# A nanobody against a TfoX N-terminal domain protein

The target is a TfoX N-terminal domain-containing protein from Bacteroidota, or possibly one domain of it. The site is mostly helical, mixing acidic side chains with aromatic and small nonpolar ones.

Target sequence: MAINQSQLDFIIDQLDGIGEFTHKRMFGGVGFFKDGIMFALLGNGIFNLRVDETNQEDFSAYGMKRFLATEEKKGLPYYEVPVDILEDKDQLTEWALKAFEVAVINKKK

Starting nanobody: QVQLQESGGGLVQPGGSLRLSCAASGSAVSILVIGWYRQPPGKQREWVATITRKGRLKYADSVKGRFAISRDNAKNTVYLQMNDLKPEDTAVYYCNALKRFTHSWGQGTQVTVSS

Folding the sequences together gives this model.
């Protein structure tokens, strides 16, 4: 899937409250990294944040789905960010920093 | 802090209608994300519908066109209008409020759709 540059630019601007981060093109999408740890991804035109059992219910409350999940597959540990959150810089900052905390706790590699 | 009380459950024939209410206290519903979930017999709880702070509505595919969520700020209450009910809609229905990473749940109300 091709990367929409306007969408990417919008997401980068909306994340300015989290401090320094980087992004890298990945197969079919973009990975977002803070302190070398991936906390978000843009895949299939959908911006997603890192989740585990501590924050995934926040996304489910908005009816959001796990990235690449199907009836047969669990998908990746990333959930679509609700439009209400993505459009609100202050809330997105809170959600993204929590996703970063989740990513830090769950780093294994 | 946020407390939720569901009501309006009951026994109804297939094709019938019910309106569930979720009365909130401890916070205004206008600043909460309010959703309905249900737990069918022997199954895990599943998301049904949500109304966001800005009033956006979302529905699970299984209930689209049959269920409608709405909010009455003056009564501090969220409703789930359930039409064309089917036996598979039988479940305990729970209201959930999300306020800044904190979820509050009601006690649930039983909906039974049976002949």
């Amino acid at each position: 899937m091709a990367i929409n540059q306007s969408q990417l630019d919008f997401i980068i601007d909306q994340l300015d409250g989290i401090g320094e981060f980087t992004h890298k093109r990945m197969f079919g999408g973009v990975g977002f990294f803070k302190d070398g740890i991936m906390f978000a991804l843009l895949g299939n035109g959908i911006f997603n944040l890192r989740v585990d059992e501590t924050n995934q219910e926040d996304f489910s409350a908005y009816g959001m789905k796990r990235f690449l999940a199907t009836e047969e597959k669990k998908g990746l540990p990333y959930y679509e960010v609700p439009v209400d959150i993505l459009e609100d810089k202050d809330q997105l900052t809170e959600w993204a920093l929590k996703a970063f905390e989740v990513a830090v706790i769950n780093k294994k590699k | 802090q946020v407390q939720l009380q569901e009501s309006g459950g009951g026994l109804v024939q297939p094709g019938g209608s019910l309106r569930l209410s979720c009365a909130a206290s401890g916070s205004a519903v206008s600043i909460l994300v309010i959703g309905w979930y249900r737990q069918p017999p022997g199954k895990q709880r599943e998301w049904v519908a949500t109304i966001t702070r800005k009033g956006r509505l979302k529905y699970a595919d299984s209930v689209k066109g049959r269920f409608a969520i709405s909010r009455d700020n003056a009564k501090n209450t969220v409703y789930l209008q359930m039409n064309d009910l089917k036996p598979e809609d039988t479940a305990v229905y729970y209201c959930n409020a999300l306020k800044r990473f904190t979820h509050s749940w009601g006690q649930g109300t039983q909906v039974t759709v049976s002949s």

Numbering is sequential along each chain, not by an antibody scheme. However plausible they seem, the structures and binding effects here are computed, not measured. Each mutant is made from, and compared with, the incumbent, meaning the best design so far.

## CDR3 and its neighbour CDR2

Q: What does F101V, in the binder's CDR3, do?

A: It is predicted to diminish binding greatly. F101 rests against target E94, W95 and K98, whereas the valine mutant has no reliable placement. A short, branched side chain probably cannot cover the surface that the ring does.

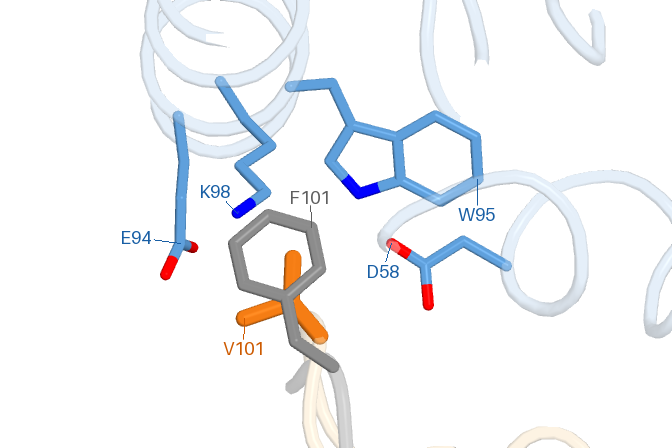
F101V is shown with target D58, E94, W95 and K98, with the old side chain gray, the new one orange and target residues blue. Only one of the repeated predictions is pictured each time, with dashes for its possible hydrogen bonds; only those that persist from model to model count as bonds in the text.

Q: What if L98I, also in CDR3, accompanies F101V?

A: The pair is expected to hurt badly. L98 lies against target D58, A61 and Y62, but the mutant's position is uncertain. Since F101V is already damaging alone, isoleucine's share is unknown.

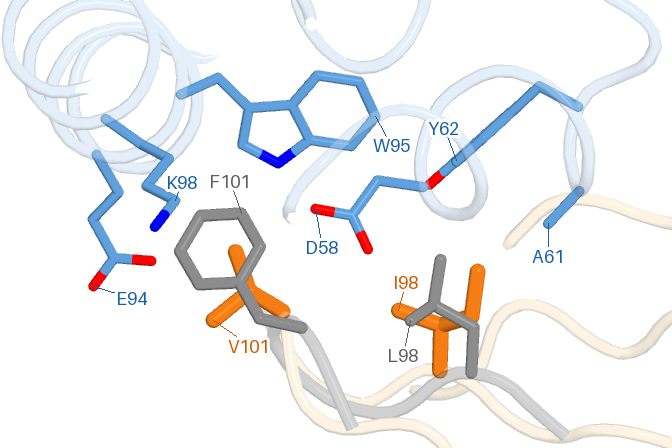
L98I and F101V appear with target D58, A61, Y62, E94, W95 and K98.

Q: How does N96L, at the base of CDR3, fare?

A: Predicted binding diminishes sharply. N96 only grazes target A61, yet with leucine no convincing complex forms. So slight a contact does not explain the loss; asparagine may support the loop's shape.

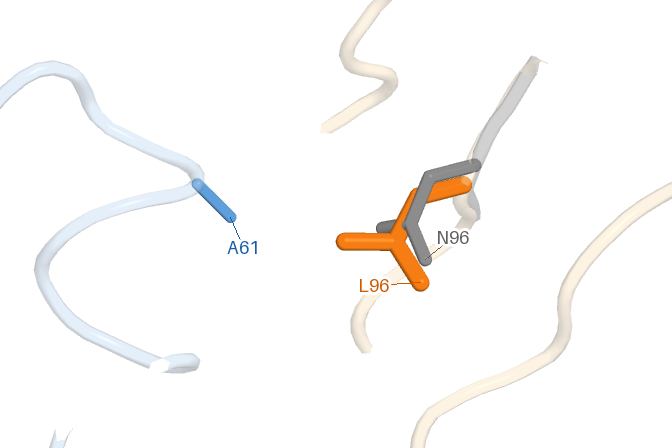
N96L is shown beside target A61.

Q: What follows from R53Y in CDR2 together with R100E in CDR3?

A: The pair is predicted to boost binding, and this mutant becomes the incumbent. Where R53 brushes target Q91, Y53 hydrogen-bonds to it. E100 gives up arginine's salt bridge to target E94 and finds no lasting partner. Elsewhere, binder K54 replaces T52 in packing against target D84, and binder K58 meets target G63. Neither change can take the credit alone.

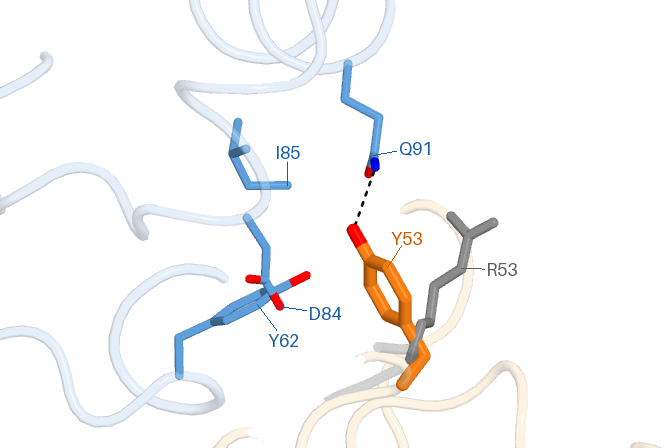
R53Y is shown among target Y62, D84, I85 and Q91.

## The middle and base of CDR3

Q: How does the polar change F101N compare with this incumbent?

A: It is expected to hurt severely. The ring's packing against target E94, W95 and K98 gives way to glancing contact with D58 and E94. A small amide seems a poor partner for tryptophan and the carbon stretches of glutamate and lysine.

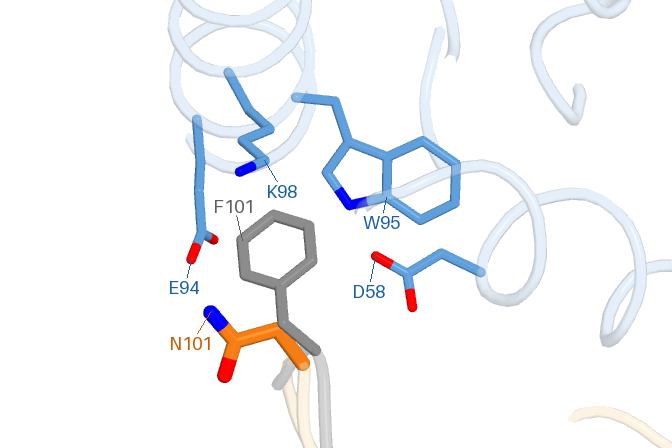
F101N appears with target D58, E94, W95 and K98.

Q: What about F101M?

A: Methionine is predicted to diminish binding, though less than asparagine. It keeps the ring's partners and adds target D58, but binder T52 loses its hydrogen bond to target D84, and binder R56 its salt bridge to target E87. A flexible hydrophobic chain may only partly replace a flat ring.

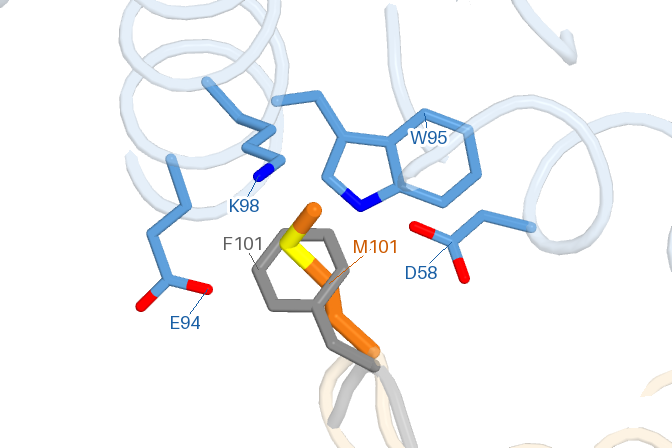
F101M is shown with target D58, E94, W95 and K98.

Q: What does F101V do now that the binder carries Y53 and E100?

A: Again it is expected to hurt greatly. In place of packing against target E94, W95 and K98, there is no dependable arrangement. Valine appears too short in either background.

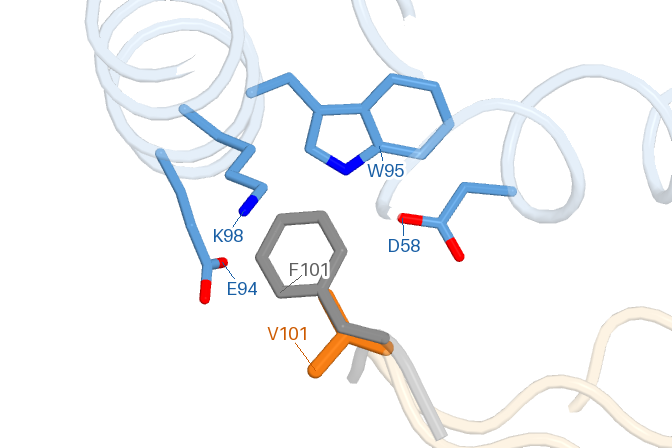
F101V is drawn near target D58, E94, W95 and K98.

Q: What comes of N96D, which trades an amide for an acid?

A: Predicted binding diminishes steeply. The incumbent has faint contact here with target A61, while the mutant cannot be placed with confidence. Both leucine and similarly shaped aspartate fare poorly, suggesting that the amide itself matters, perhaps within the nanobody.

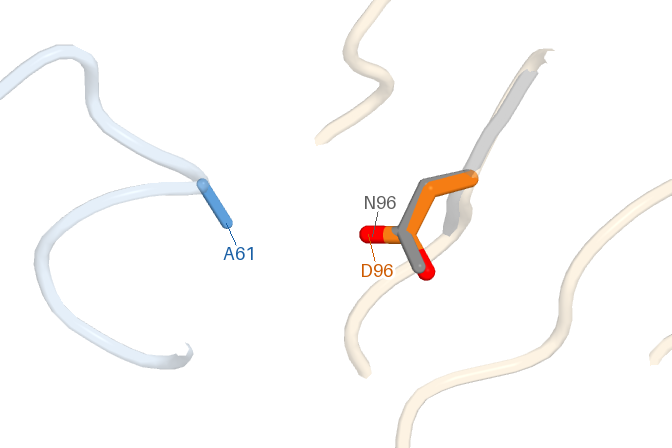
N96D, laid onto the earlier design's pose, is shown with target A61.

## CDR2 and CDR3 across the helical face

Q: What is the effect of T50M in CDR2?

A: It is expected to help, and the change is carried forward. T50 hydrogen-bonds to the backbone of target A61; M50 instead leans on target Y62. Binder framework residue W47 now packs against A61 and bonds to its backbone. The gain plausibly comes from adding nonpolar contact with a ring while that backbone keeps a partner.

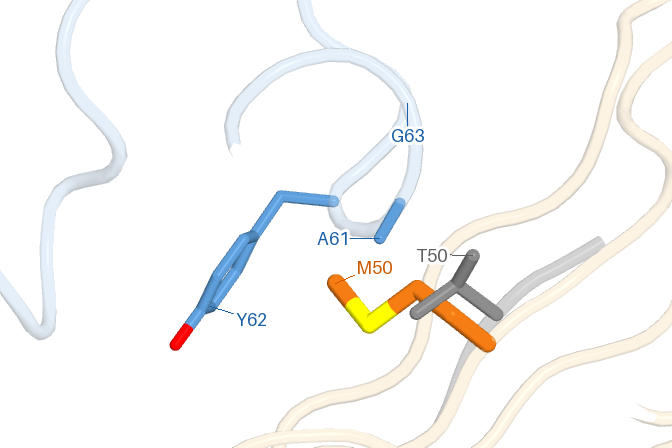
T50M appears with target A61, Y62 and G63.

Q: With M50 in the binder, how does F101M fare?

A: It is still predicted to diminish binding. M101 reaches target D58 as well as phenylalanine's partners E94, W95 and K98, and nothing is lost elsewhere. The contacts alone do not explain this, though a rigid ring may fit better.

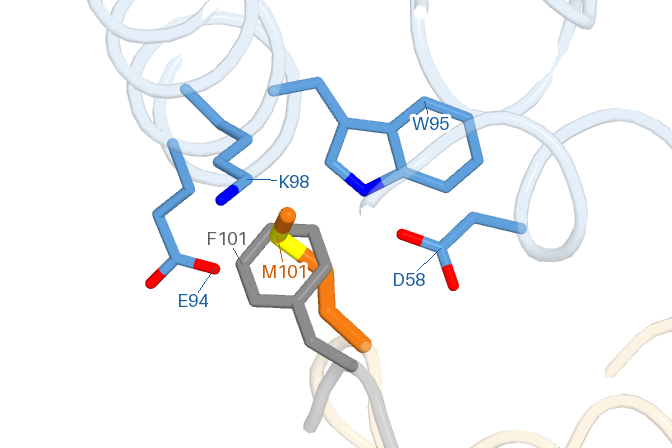
F101M is drawn beside target D58, E94, W95 and K98.

Q: What happens when M50T and Y53R restore the starting CDR2?

A: Together they are expected to hurt badly. Position 50 trades packing against target Y62 for its old backbone bond to A61, and binder W47 loses its hold on A61. Position 53 merely shifts from skimming target D88 to skimming Q91.

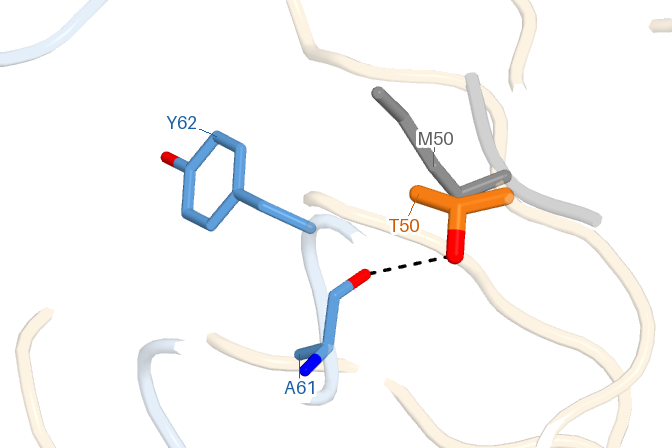
M50T is shown with target A61 and Y62.

Q: And Y53R alone?

A: This is predicted to boost binding, giving a new incumbent. With M50 present, Y53 only brushes target D88, and R53 has no persistent contact, so the contacts leave the gain unexplained. Distant attraction to the acidic target is one possibility. The result points to M50T as the source of the previous mutant's loss.

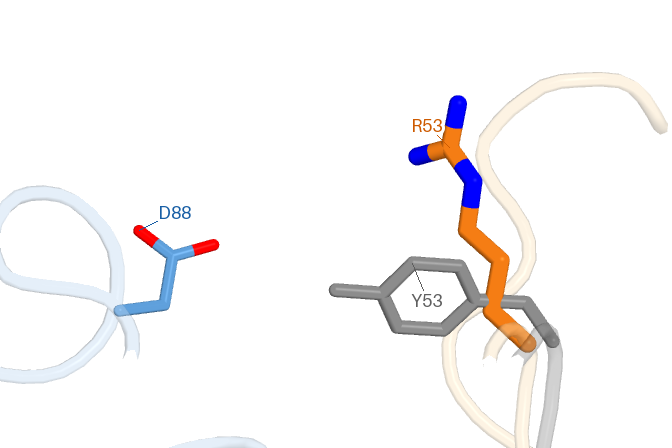
Y53R appears beside target D88.

Q: What does L98D do in CDR3?

A: It is expected to hurt severely. In the incumbent, L98 nestles against target D58 and W95; with aspartate, no trustworthy complex emerges. The change probably removes hydrophobic contact while bringing like charges together.

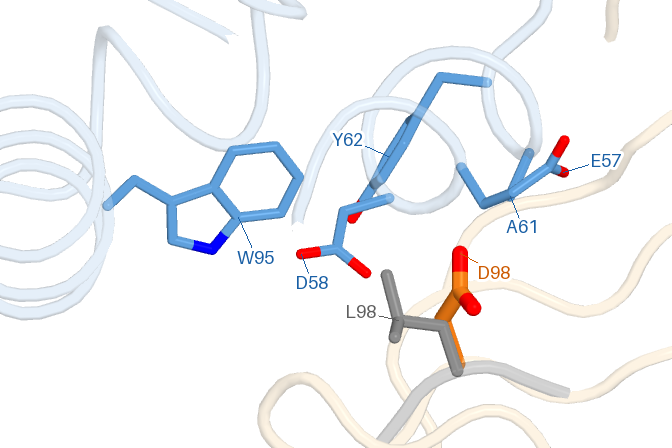
L98D, laid onto the earlier design's pose, appears with target E57, D58, A61, Y62 and W95.

## CDR1

Q: How do L32V and V33F fare together?

A: They are predicted to diminish binding greatly. L32 sits against target Q91, and V33 against A61 and Y62, but the mutant has no clear placement. Phenylalanine may crowd the interface or valine may fall short; their effects cannot be separated.

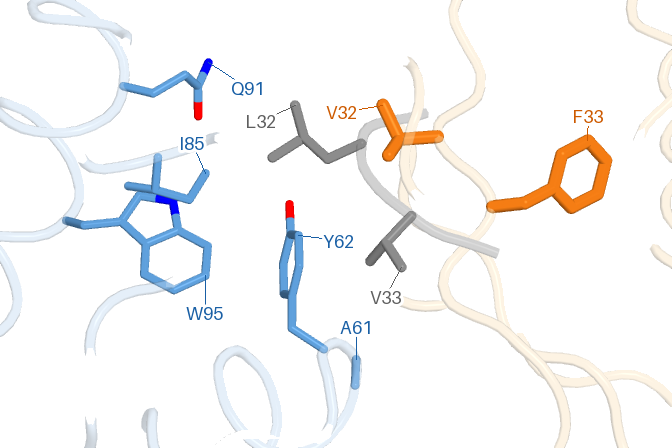
L32V and V33F, laid onto the earlier design's pose, appear with target A61, Y62, I85, Q91 and W95.

Q: What about L32F?

A: It is expected to hurt. F32 loses leucine's contact with target Q91. Binder V33 and K54 stop packing against target A61 and D84 respectively, and binder K58 loses its hydrogen bond to the target's G63 backbone. New contacts, from binder K58 to target M64 and binder L98 to target Y62, apparently do not compensate.

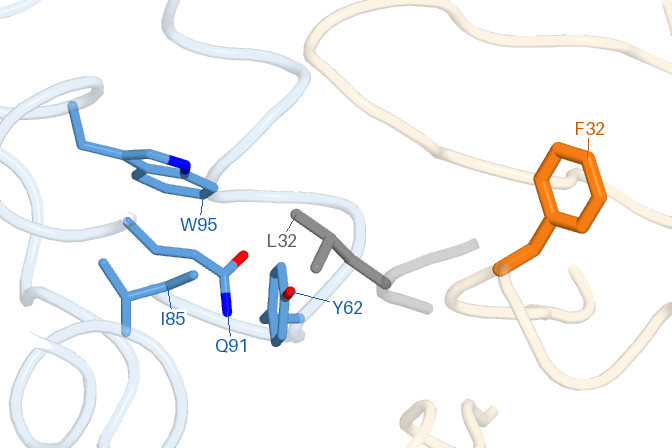
L32F is shown among target Y62, I85, Q91 and W95.

## The target's acidic patches

Q: What follows from K54R in CDR2?

A: Predicted binding is essentially unchanged, and the incumbent stays. Both side chains lie against target D84, so either long, positive residue seems acceptable.

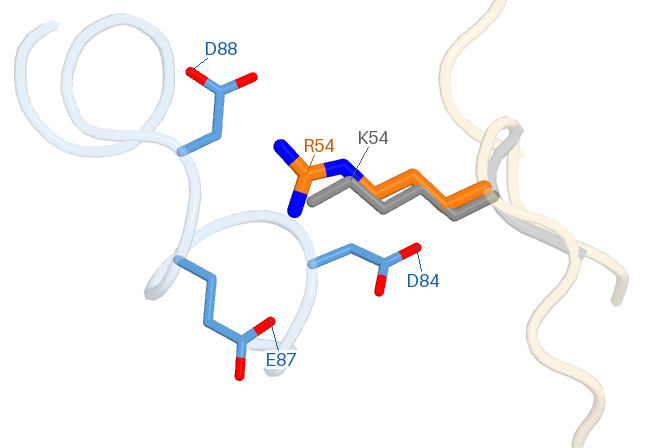
K54R appears with target D84, E87 and D88.

Q: What does H103R do in CDR3?

A: It is predicted to diminish binding sharply. H103 packs against target E57 and hydrogen-bonds to D58, whereas the arginine mutant cannot be reliably positioned. Histidine's compact shape and bonding geometry may matter more than positive charge, even beside acids.

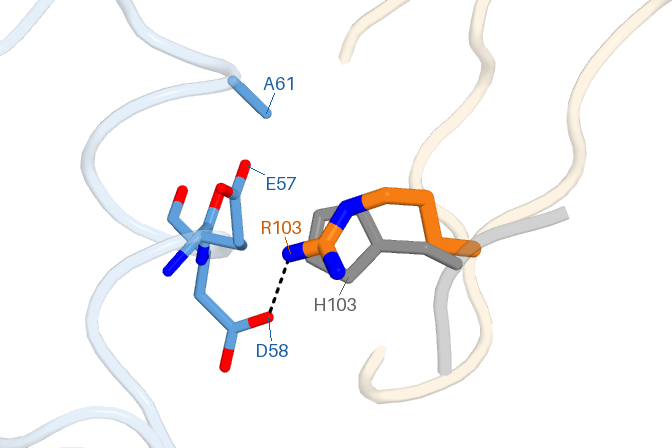
H103R is shown with target E57, D58 and A61.

## The whole interface

The best design carries T50M and R100E, with position 53 back to arginine. Together, these changes are predicted to boost binding greatly over the start, although the effect of R100E alone remains unresolved.

Final nanobody: QVQLQESGGGLVQPGGSLRLSCAASGSAVSILVIGWYRQPPGKQREWVAMITRKGRLKYADSVKGRFAISRDNAKNTVYLQMNDLKPEDTAVYYCNALKEFTHSWGQGTQVTVSS

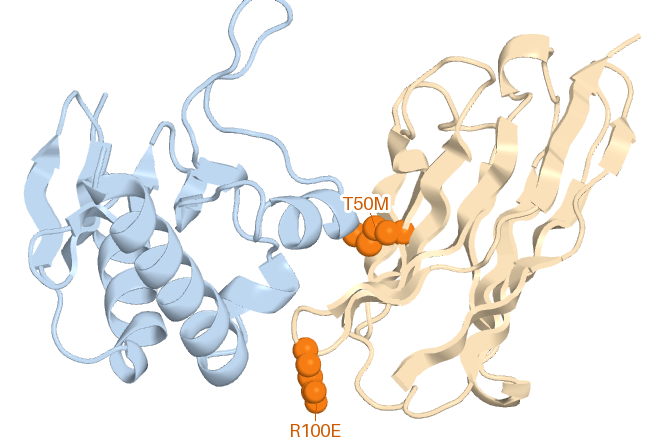
The final complex shows the target in pale blue and the binder in pale orange, with the T50M and R100E side chains as orange spheres.

In CDR3, the predictions favor an aromatic F101 against target E94, W95 and K98, a hydrophobic L98 against D58 and W95, and H103 bonding to D58. They also favor keeping the binder's N96, despite its slight contact.

Around target A61 and Y62, they favor the binder's hydrophobic V33, W47 and M50, with leucine at nearby position 32. At target D84 and E87, the modelled interface uses a hydrogen bond from binder T52, salt bridges from R56, and packing from either lysine or arginine at 54.

The predictions argue against replacing the ring at binder position 101, putting aspartate at 96 or 98, returning to threonine at 50, or adding a ring at 32. Arginine at 103 is also disfavored: on this acidic surface, opposite charge appears to be no substitute for fit.